# An antibody Fv against a Thermoprotei transcription elongation factor

The target is a transcription elongation factor from Thermoprotei, or possibly one domain of it: MGRRKKRKKVVPKVVKRLPKIFLCPNCGRQSLSIAMTPIEGSDYSEAVARCGECGLCIKVVVPKLYQPVDAYGKVIDIFESFEGDIEEAISRNECIGGGANTNEPGESGEVPP

The starting Fv, numbered sequentially along each chain, is: VH: EVQLEQSGAELMKPGASVKISCKATGYTFTDYFMEWIKQRPGHSLEWIGEINPKRGTTYYNEKVKGKVTFTADASSNTAYMQLSSLTSEDSAVYYCARWVQRPHYWGQGTTLTVSS VL: DIELTQSPATLSVTPGDSVSLSCRASQSVSSYLHWYQQKSHESPRLLIKYASKLHSGIPSRFSGSGSGTDFTLSINSVETEDFGVYFCQQNFIPQVTFGGGTKLDIK

Structure prediction before any mutation:
């Protein structure tokens, strides 16, 4: 009875380990990850989208029950509406958009062309 | 070109239910949230909520929770709003809209009249 | 919820006048404040998005300013086609709200 390989125990739910990676709207690579953090005392979450390739960072406040794919739709809306210099925001390591939790002084949240 | 075409005017009795449709053309229906807005005569606009047609995810204005149900049919590119237990306070023009993206689009509105 | 308070409720002007319409939020909405025009029996029309961005096809006599809690829509030299109701709207938080509107009437 040496080694038994319960290899088929790899469940069909392997999908539950899939990374939540999306197409980055700035660089076009499949490298945008979205982290969802509940906001204390509210029915909302902050979604933070970060691209590991180009450094894009976008924050948006969404309903608490939204999933990363729902947040991604809102992230794309912010990106397409942003008027500022994306590359400058990236170079400053700053996130675009945001809610009450944004740390972007000045021109943050501006509408893109 | 993007168009949001809504179903026609409705005349309903109190206590009934109604389903208003919004058919989208000119874009990929499942890529964008659909918004619903109410406007009573002589009043401001009131946001009712939104649906993500991709998953059917919904989010409602807290003031209308229990009154309204959104659905979407990707095969017909149509979003639906159902109003239940109608009262005279539900008499309004109802709009569907896609307003965050460029360009912004509104349906033509659906007039709902609820009278005894 | 974030309340948006518009003032004045009604503004009567002569064509050629310049006007400013106020929208104040009960808490910061950053720049997530948009302006709409609605004429009688029509759907609303987007004028200004994200506080200050003129929407495509909107005449340059319209402009917007502000951030946080205080916002202004300005119309330089009002034309007869500008009469109607103006609404502000925020989507900074998921519970979207509109202001009560400002009616721009001919004097």
């Amino acid at each position: 009875m040496g080694r038994r390989k319960k290899r088929k125990k790899v469940v069909p739910k392997v999908v539950k380990r899939l990374p939540k990676i999306f197409l980055c709207p700035n660089c076009g690579r499949q490298s945008l990850s979205i982290a969802m953090t509940p906001i204390e005392g509210s029915d909302y979450s902050e979604a933070v989208a970060r691209c590991g390739e180009c450094g894009l960072c976008i924050k948006v406040v969404v309903p608490k029950l939204y999933q990363p794919v729902d947040a991604y739709g809102k992230v794309i809306d912010i990106f397409e509406s942003f008027e500022g210099d994306i590359e400058e925001a990236i170079s400053r390591n700053e996130c675009i958009g945001g809610g009450a939790n944004t740390n972007e002084p000045g021109e943050s949240g501006e509408v893109p062309p | 070109e993007v168009q949001l075409e809504q179903s026609g005017a409705e005349l309903m009795k109190p206590g009934a239910s109604v389903k208003i449709s919004c058919k989208a053309t000119g874009y990929t229906f499942t890529d964008y949230f659909m918004e619903w807005i109410k406007q009573r005569p002589g009043h401001s606009l009131e946001w009712i909520g939104e649906i993500n047609p991709k998953r059917g995810t919904t989010y409602y204005n807290e003031k209308v929770k229990g009154k309204v149900t959104f659905t979407a049919d990707a095969s017909s590119n149509t979003a639906y709003m159902q109003l239940s237990s109608l009262t005279s306070e539900d008499s309004a023009v109802y709009y569907c809209a896609r307003w965050v993206q460029r360009p912004h689009y509104w349906g033509q509105g659906t007039t709902l009249t609820v009278s005894s | 919820d974030i309340e948006l308070t518009q003032s004045p409720a009604t503004l009567s002007v002569t064509p050629g006048d310049s006007v400013s319409l106020s929208c104040r939020a009960s808490q910061s909405v950053s720049s997530y404040l948009h302006w709409y025009q609605q004429k009688s029996h029509e759907s609303p029309r987007l004028l200004i998005k994200y506080a200050s961005k003129l929407h495509s096809g909107i005449p340059s006599r319209f402009s917007g300013s502000g951030s946080g809690t205080d916002f202004t829509l300005s119309i330089n030299s009002v034309e007869t086609e500008d009469f109607g109701v103006y609404f502000c709207q925020q989507n900074f938080i998921p519970q979207v709200t509109f202001g009560g509107g400002t009616k721009l009437d001919i004097k």

All structures and binding effects here are model predictions, and experiments might show something different.

## The heavy chain around target Tyr66, Asp70 and Lys74

The first round changes heavy-chain Glu50 to Lys. This CDR-H2 glutamate hydrogen-bonds to target Tyr66 and forms a salt bridge with target Lys74. The variant's predicted affinity, set against the starting design, comes out far behind. No reliable pose emerges, but the likely trouble is a positive charge facing the target's lysine. The start remains the working design.

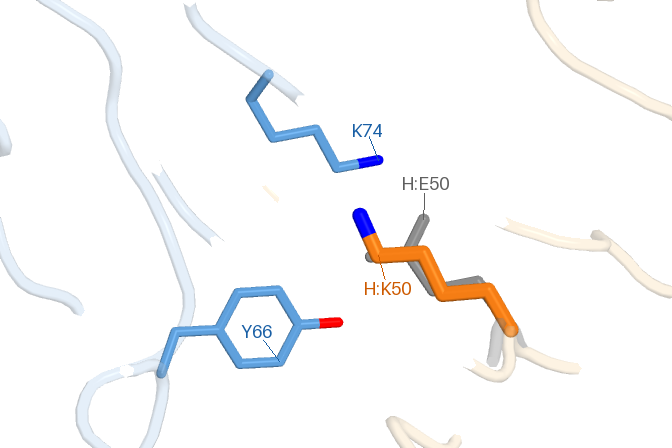
Heavy-chain Glu50 to Lys, laid onto the earlier pose, with the old side chain gray, the new one orange, and target Tyr66 and Lys74 blue. The close-ups each come from a single predicted structure, whose polar contacts are dashed; a bond that most other predictions lack is treated as absent in the text.

Next comes heavy-chain Tyr59 to His, replacing a CDR-H2 ring that rests on target Pro63 and Tyr66. As I read the prediction, this is a large loss for binding. The complex cannot be placed with confidence; I suspect the smaller, more polar ring covers this loop poorly.

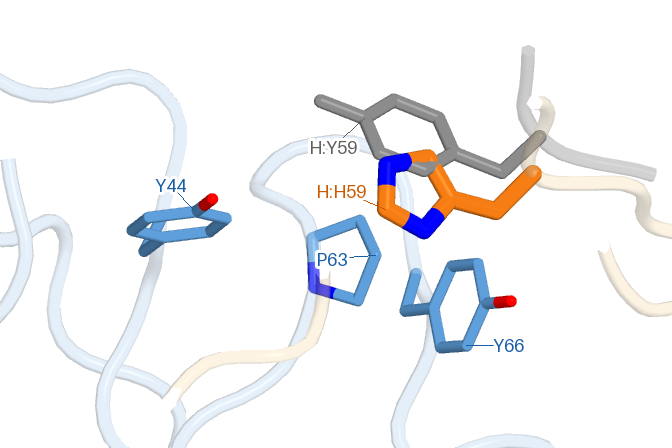
Heavy-chain Tyr59 to His, with target Tyr44, Pro63 and Tyr66.

Round three combines heavy-chain Asn52 to Phe, heavy-chain His104 to Gly and light-chain Asn91 to Ser. Only Asn52 has a steady contact, a hydrogen bond to target Asp70. Looking at the three together, the predicted call is little change in binding, and none is kept. Phe52 lies against target Asp70 and Gly73. The pose shifts, bringing heavy-chain Tyr32 onto target Glu80 while CDR-L2 loses packing on target Ser81 and Glu83, so gains and losses may cancel.

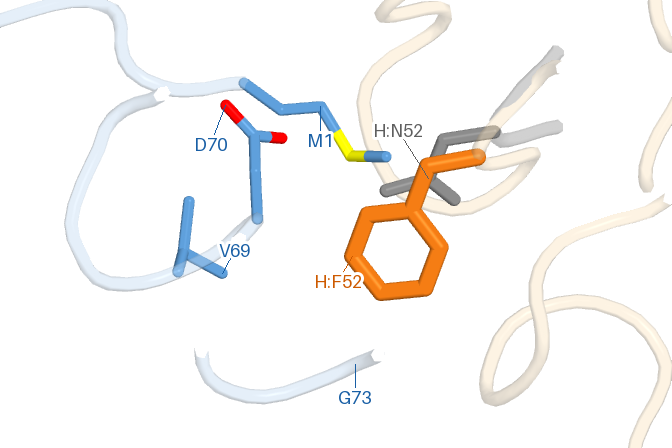
Heavy-chain Asn52 to Phe, with target Met1, Val69, Asp70 and Gly73.

In CDR-H1, heavy-chain Phe33 to Thr replaces a ring that sits against target Tyr66, Asp70 and Lys74. Computed against the working design, the outcome is strongly negative for binding. There is no trustworthy pose, though threonine is probably too short to span those residues.

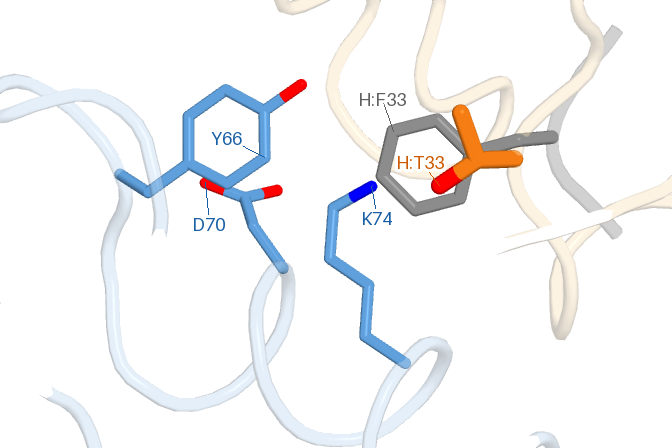
Heavy-chain Phe33 to Thr, with target Tyr66, Asp70 and Lys74.

Round five makes three heavy-chain edits: Tyr32 to His, Asn52 to Phe and Lys54 to Leu. Tyr32 has no steady partner, Asn52 hydrogen-bonds to target Asp70, and Lys54 grazes target Val69. The variant's predicted affinity comes out ahead, and it becomes the working design.

His32 hydrogen-bonds to target Asp77, Phe52 covers target Asp70 and Gly73, and Leu54 still only grazes target Val69. As in round three, the pose shifts, heavy-chain Phe33 reaches target Gly73 and CDR-L2 loses packing. A helical glycine leaves a flat patch that should suit a ring. Still, Phe52 was also in that neutral round, so the accompanying edits evidently matter.

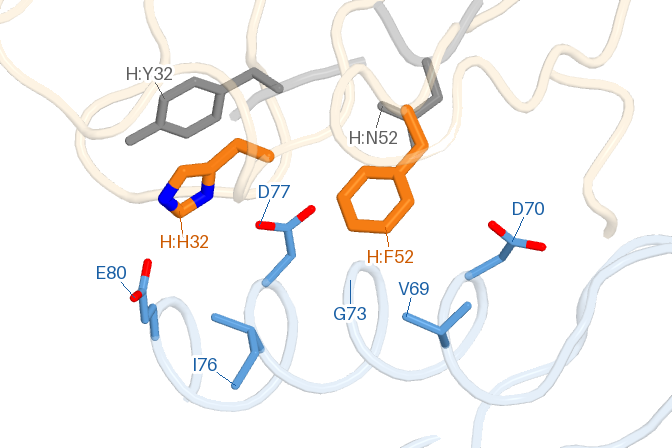
Heavy-chain Asn52 to Phe and Tyr32 to His, with target Val69, Asp70, Gly73, Ile76, Asp77 and Glu80.

## The light-chain loops and the heavy-chain CDRs

Light-chain Tyr32 to His alters a CDR-L1 residue that now hydrogen-bonds to the backbone of target Gly98. To my eye, the prediction makes this a non-event for binding, and Tyr32 stays. The pose shifts and histidine merely brushes target Gly97, Gly98 and Gly99. A bond to such a glycine-rich, presumably mobile stretch may be worth little.

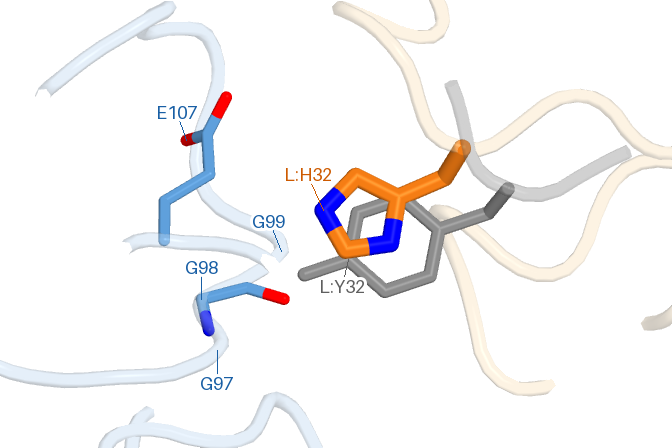
Light-chain Tyr32 to His, with target Gly97, Gly98, Gly99 and Glu107.

Round seven pairs heavy-chain Tyr59 to Val with light-chain Ser31 to His. The tyrosine rests on target Pro63 and Tyr66, while the serine has no lasting contact. For this pair, the predicted call is sharply reduced binding. Without a dependable pose or separate tests I cannot assign blame, but losing the ring is the likelier cause.

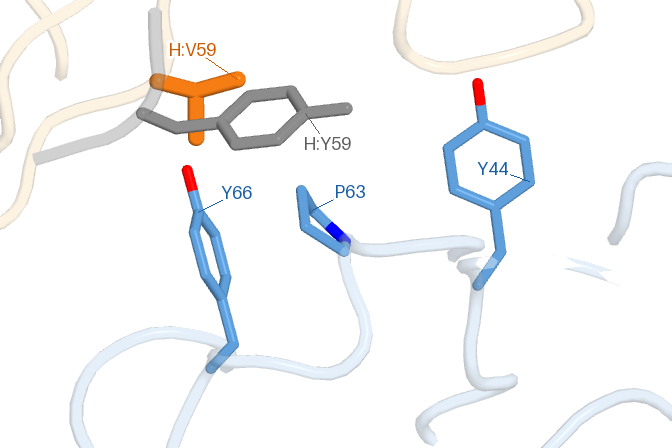
Heavy-chain Tyr59 to Val, with target Tyr44, Pro63 and Tyr66.

Next are heavy-chain Arg102 to Pro and light-chain Tyr32 to Asn. The CDR-H3 arginine lies against target Glu83 in a salt bridge, and the tyrosine bonds to the backbone of target Gly98. Computed against the working design, the outcome is positive for binding, and both edits carry forward.

Pro102 makes no steady contact, Asn32 just reaches target Thr102, and light-chain Gln27 gains packing on target Pro112. These contacts do not really explain the gain. Proline may stiffen CDR-H3 usefully, but neither edit is tested alone.

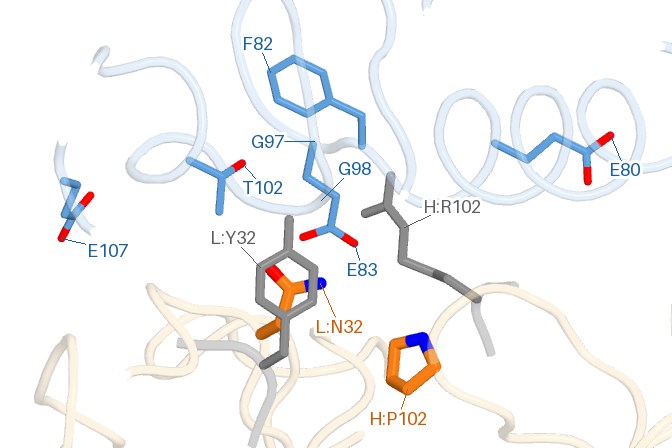
Light-chain Tyr32 to Asn and heavy-chain Arg102 to Pro, with target residues including Glu83, Gly98 and Thr102.

Round nine changes heavy-chain Phe33 to Val and light-chain Tyr50 to Thr. Phe33 now spans target Tyr66, Asp70, Gly73 and Lys74, whereas Tyr50 only skims target Ser81. The modelled affinity, set against the working design, comes out far behind. Val33 keeps only target Gly73, Thr50 has no steady contact, and heavy-chain Arg55 comes off target Gln67. As with threonine, a short side chain at 33 probably leaves the helix uncovered.

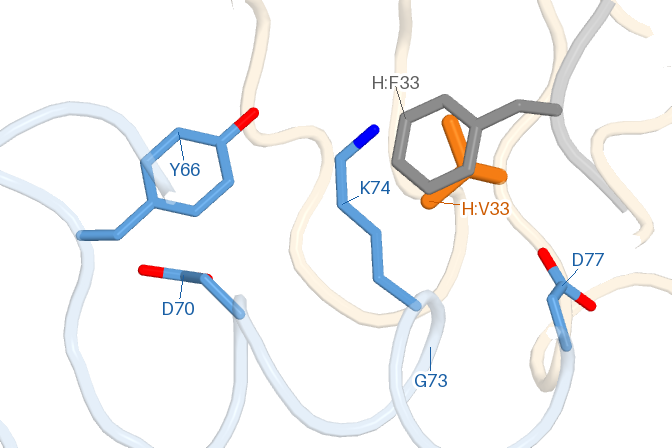
Heavy-chain Phe33 to Val, with target Tyr66, Asp70, Gly73, Lys74 and Asp77.

## CDR-L3 and the surface around target Pro63

Light-chain Asn91 to Ser now appears alone, at a CDR-L3 position with no stable target contact. The way I see it, the edit is predicted to be neutral for binding, and it is not kept. Ser91 gains a backbone hydrogen bond with target Asn101, which may do little more than replace a bond to water.

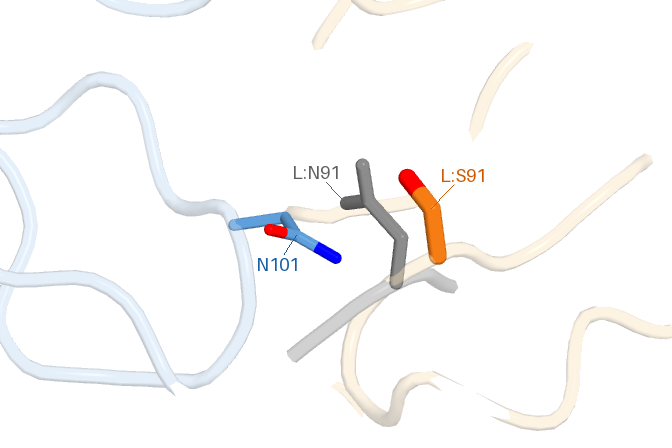
Light-chain Asn91 to Ser, with target Asn101.

Heavy-chain Tyr59 to Arg puts a long, charged side chain in place of the ring on target Pro63 and Tyr66. Here the predicted call is much weaker binding, with no settled pose. Histidine, valine (in a pair) and arginine all fare badly, suggesting that this patch prefers a broad, largely nonpolar ring.

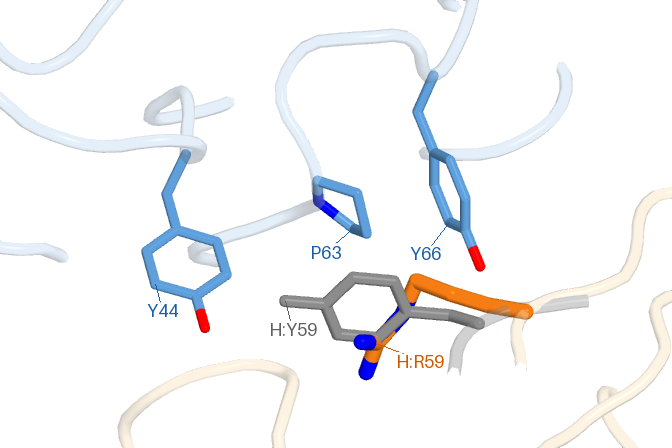
Heavy-chain Tyr59 to Arg, with target Tyr44, Pro63 and Tyr66.

Round twelve takes light-chain Pro94 to Trp. The proline nestles against target Tyr44, Val61, Val62 and Pro63, all in strands. Compared with the working design, the computed outcome is strongly negative for binding. The pose is uncertain, but tryptophan may be too bulky here, and removing proline may also loosen CDR-L3.

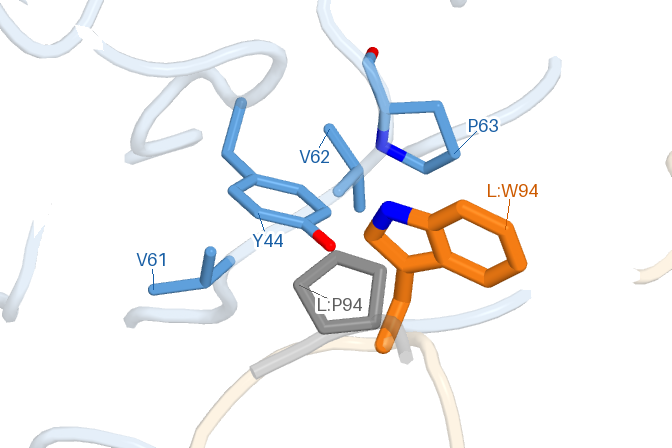
Light-chain Pro94 to Trp, with target Tyr44, Val61, Val62 and Pro63.

## The heavy chain along the target helix

In CDR-H3, heavy-chain Trp99 to Gly removes a side chain in light contact with target Lys74 and Asp77. The variant's predicted affinity comes out ahead of the working design, so Gly99 is adopted. The glycine barely reaches target Asp77, but light-chain Lys49 gains a hydrogen bond to the backbone of target Ser81, and the backbone of light-chain Ser56 gains one to target Glu83. I infer that shedding bulk lets the light chain settle against the end of the helix.

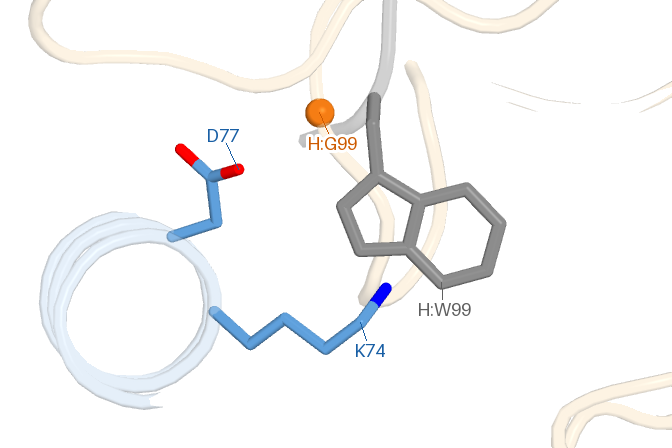
Heavy-chain Trp99 to Gly, with target Lys74 and Asp77.

Round fourteen combines heavy-chain His32 to Phe and Glu50 to Asp. His32 hydrogen-bonds to target Asp77, and Glu50 holds target Tyr66 and Lys74. I read the prediction as a large loss for binding.

Phe32 trades its hydrogen bond for packing on target Ile76 and Glu80, while Asp50 keeps the salt bridge but misses target Tyr66. Heavy-chain Phe33 comes off target Asp70 and heavy-chain Tyr59 off target Tyr66, although heavy-chain Val100 gains a backbone bond to target Asp77. Either edit could be responsible; charge alone may be insufficient at 50 without glutamate's reach.

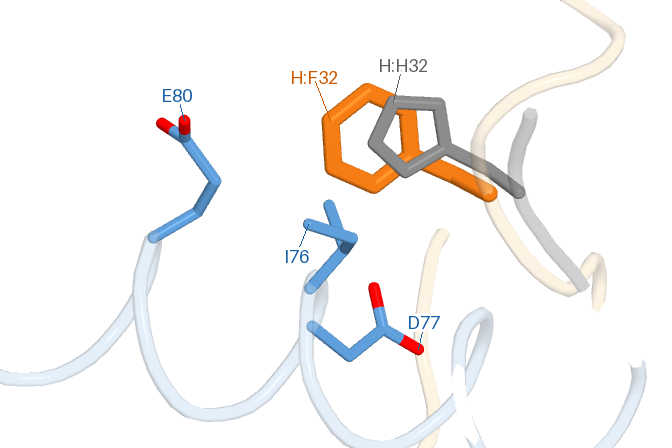
Heavy-chain His32 to Phe, with target Ile76, Asp77 and Glu80.

The next round places three tyrosines in the heavy chain: Asp31 to Tyr, Phe52 to Tyr and Gly99 to Tyr. Asp31 brushes target Gly73, Phe52 covers target Val69, Asp70 and Gly73, and Gly99 brushes target Asp77. Taking them together, the predicted call is greatly reduced binding.

Positions 31 and 52 keep the same contacts. Tyr99 presses on target Lys74 and Asp77, and the bond from light-chain Ser56 to target Glu83 disappears. That fits the idea that bulk at 99 holds the light chain off, though the other edits may contribute.

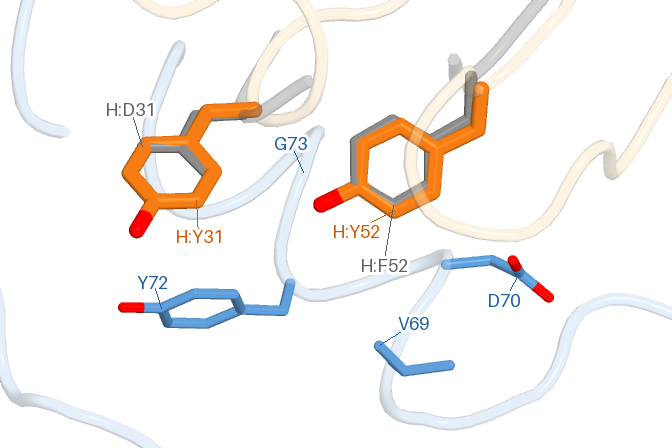
Heavy-chain Phe52 to Tyr and Asp31 to Tyr, with target Val69, Asp70, Tyr72 and Gly73.

Heavy-chain Phe33 to Gly comes with heavy-chain Val100 to Ala. The ring lies across target Tyr66, Asp70, Gly73 and Lys74, and the valine against target Lys74 and Asp77. Computed against the working design, the result is heavily negative for binding. Gly33 has no steady contact and Ala100 retains only target Asp77. Heavy-chain Arg55 also loses its packing on target Asp70, and light-chain Ser56 its bond to target Glu83. The two truncations probably hollow out the interface around target Lys74.

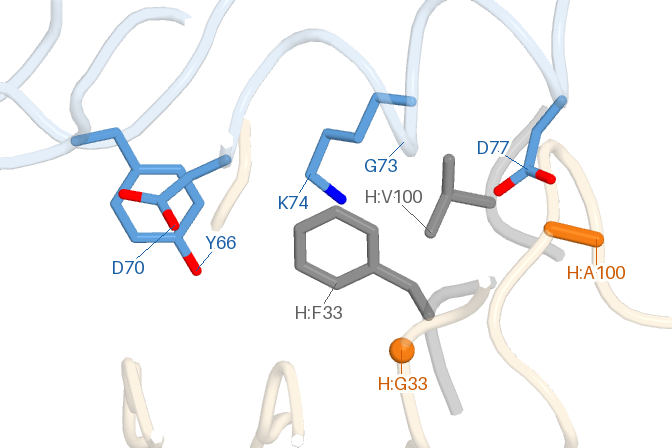
Heavy-chain Phe33 to Gly and Val100 to Ala, with target Tyr66, Asp70, Gly73, Lys74 and Asp77.

Round seventeen changes heavy-chain Phe33 to Ile and Phe52 to Trp, the two rings that share target Asp70 and Gly73. The expected affinity falls far behind that of the working design. Ile33 keeps target Gly73 and Lys74 and adds a backbone bond to target Asp77, but gives up target Tyr66 and Asp70. Trp52 extends to target Tyr72, while heavy-chain Arg55 and Tyr59 lose packing on target Asp70 and Tyr66, respectively. The new contacts apparently cannot repay these losses.

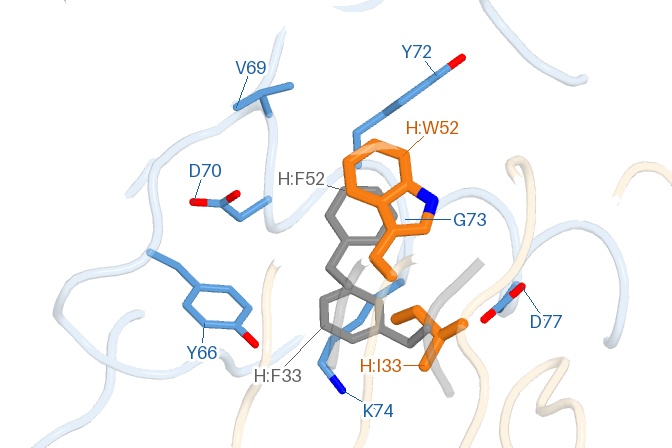
Heavy-chain Phe33 to Ile and Phe52 to Trp, with target Tyr66, Val69, Asp70, Tyr72, Gly73, Lys74 and Asp77.

Heavy-chain Phe33 to Tyr adds a hydroxyl to the ring over target Tyr66, Asp70, Gly73 and Lys74. As I see the prediction, binding is about unchanged, and Phe33 stays. Tyr33 preserves most of the packing but meets target Asp70 through a hydrogen bond to that residue's backbone, and heavy-chain Arg55 loses its packing there. Of the replacements tried at 33, only this aromatic one holds level, which points to the ring as the important feature.

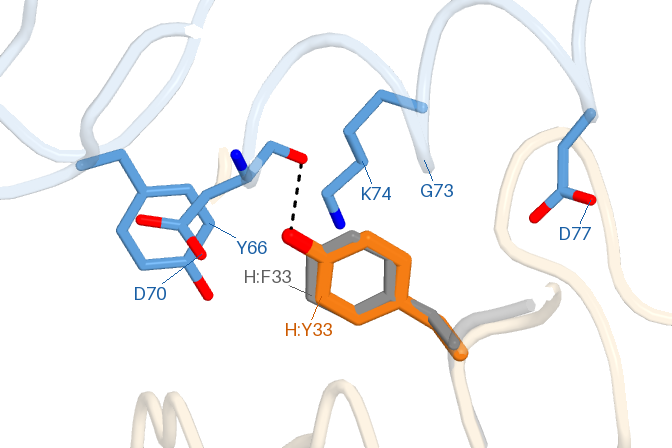
Heavy-chain Phe33 to Tyr, with target Tyr66, Asp70, Gly73, Lys74 and Asp77.

## The interface as a whole

The best design is the one from round thirteen, predicted to bind far better than the start. It carries heavy-chain Tyr32 to His, Asn52 to Phe, Lys54 to Leu, Trp99 to Gly and Arg102 to Pro, plus light-chain Tyr32 to Asn.

Its sequence is: VH: EVQLEQSGAELMKPGASVKISCKATGYTFTDHFMEWIKQRPGHSLEWIGEIFPLRGTTYYNEKVKGKVTFTADASSNTAYMQLSSLTSEDSAVYYCARGVQPPHYWGQGTTLTVSS VL: DIELTQSPATLSVTPGDSVSLSCRASQSVSSNLHWYQQKSHESPRLLIKYASKLHSGIPSRFSGSGSGTDFTLSINSVETEDFGVYFCQQNFIPQVTFGGGTKLDIK

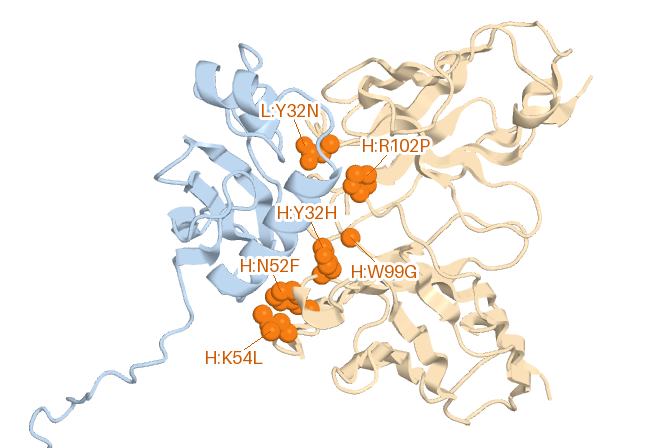
The final complex, with the target pale blue, the binder pale orange and side chains that differ from the start as orange spheres.

The predictions favor aromatic cover over target Pro63, Tyr66 and the adjoining helix: Phe or Tyr at heavy-chain 33 and Tyr at heavy-chain 59, with less direct support for Phe at heavy-chain 52. They also favor a compact proline at light-chain 94 against the target's strands.

Around that core, the confidently modelled interface has matched polar partners. Heavy-chain Glu50 reaches target Tyr66 and Lys74, while heavy-chain Arg55 and Thr57 meet target Asp70, and heavy-chain His32 meets target Asp77. Farther along, heavy-chain Arg98 and light-chain Lys49 pair with target Glu80 and Glu83, respectively, though neither was varied. Glycine at heavy-chain 99 appears to let the light chain close in.

On these predictions, the things to avoid are a positive charge at heavy-chain 50, nonaromatic residues at heavy-chain 33, smaller or charged ones at heavy-chain 59, and large rings at heavy-chain 99 or light-chain 94.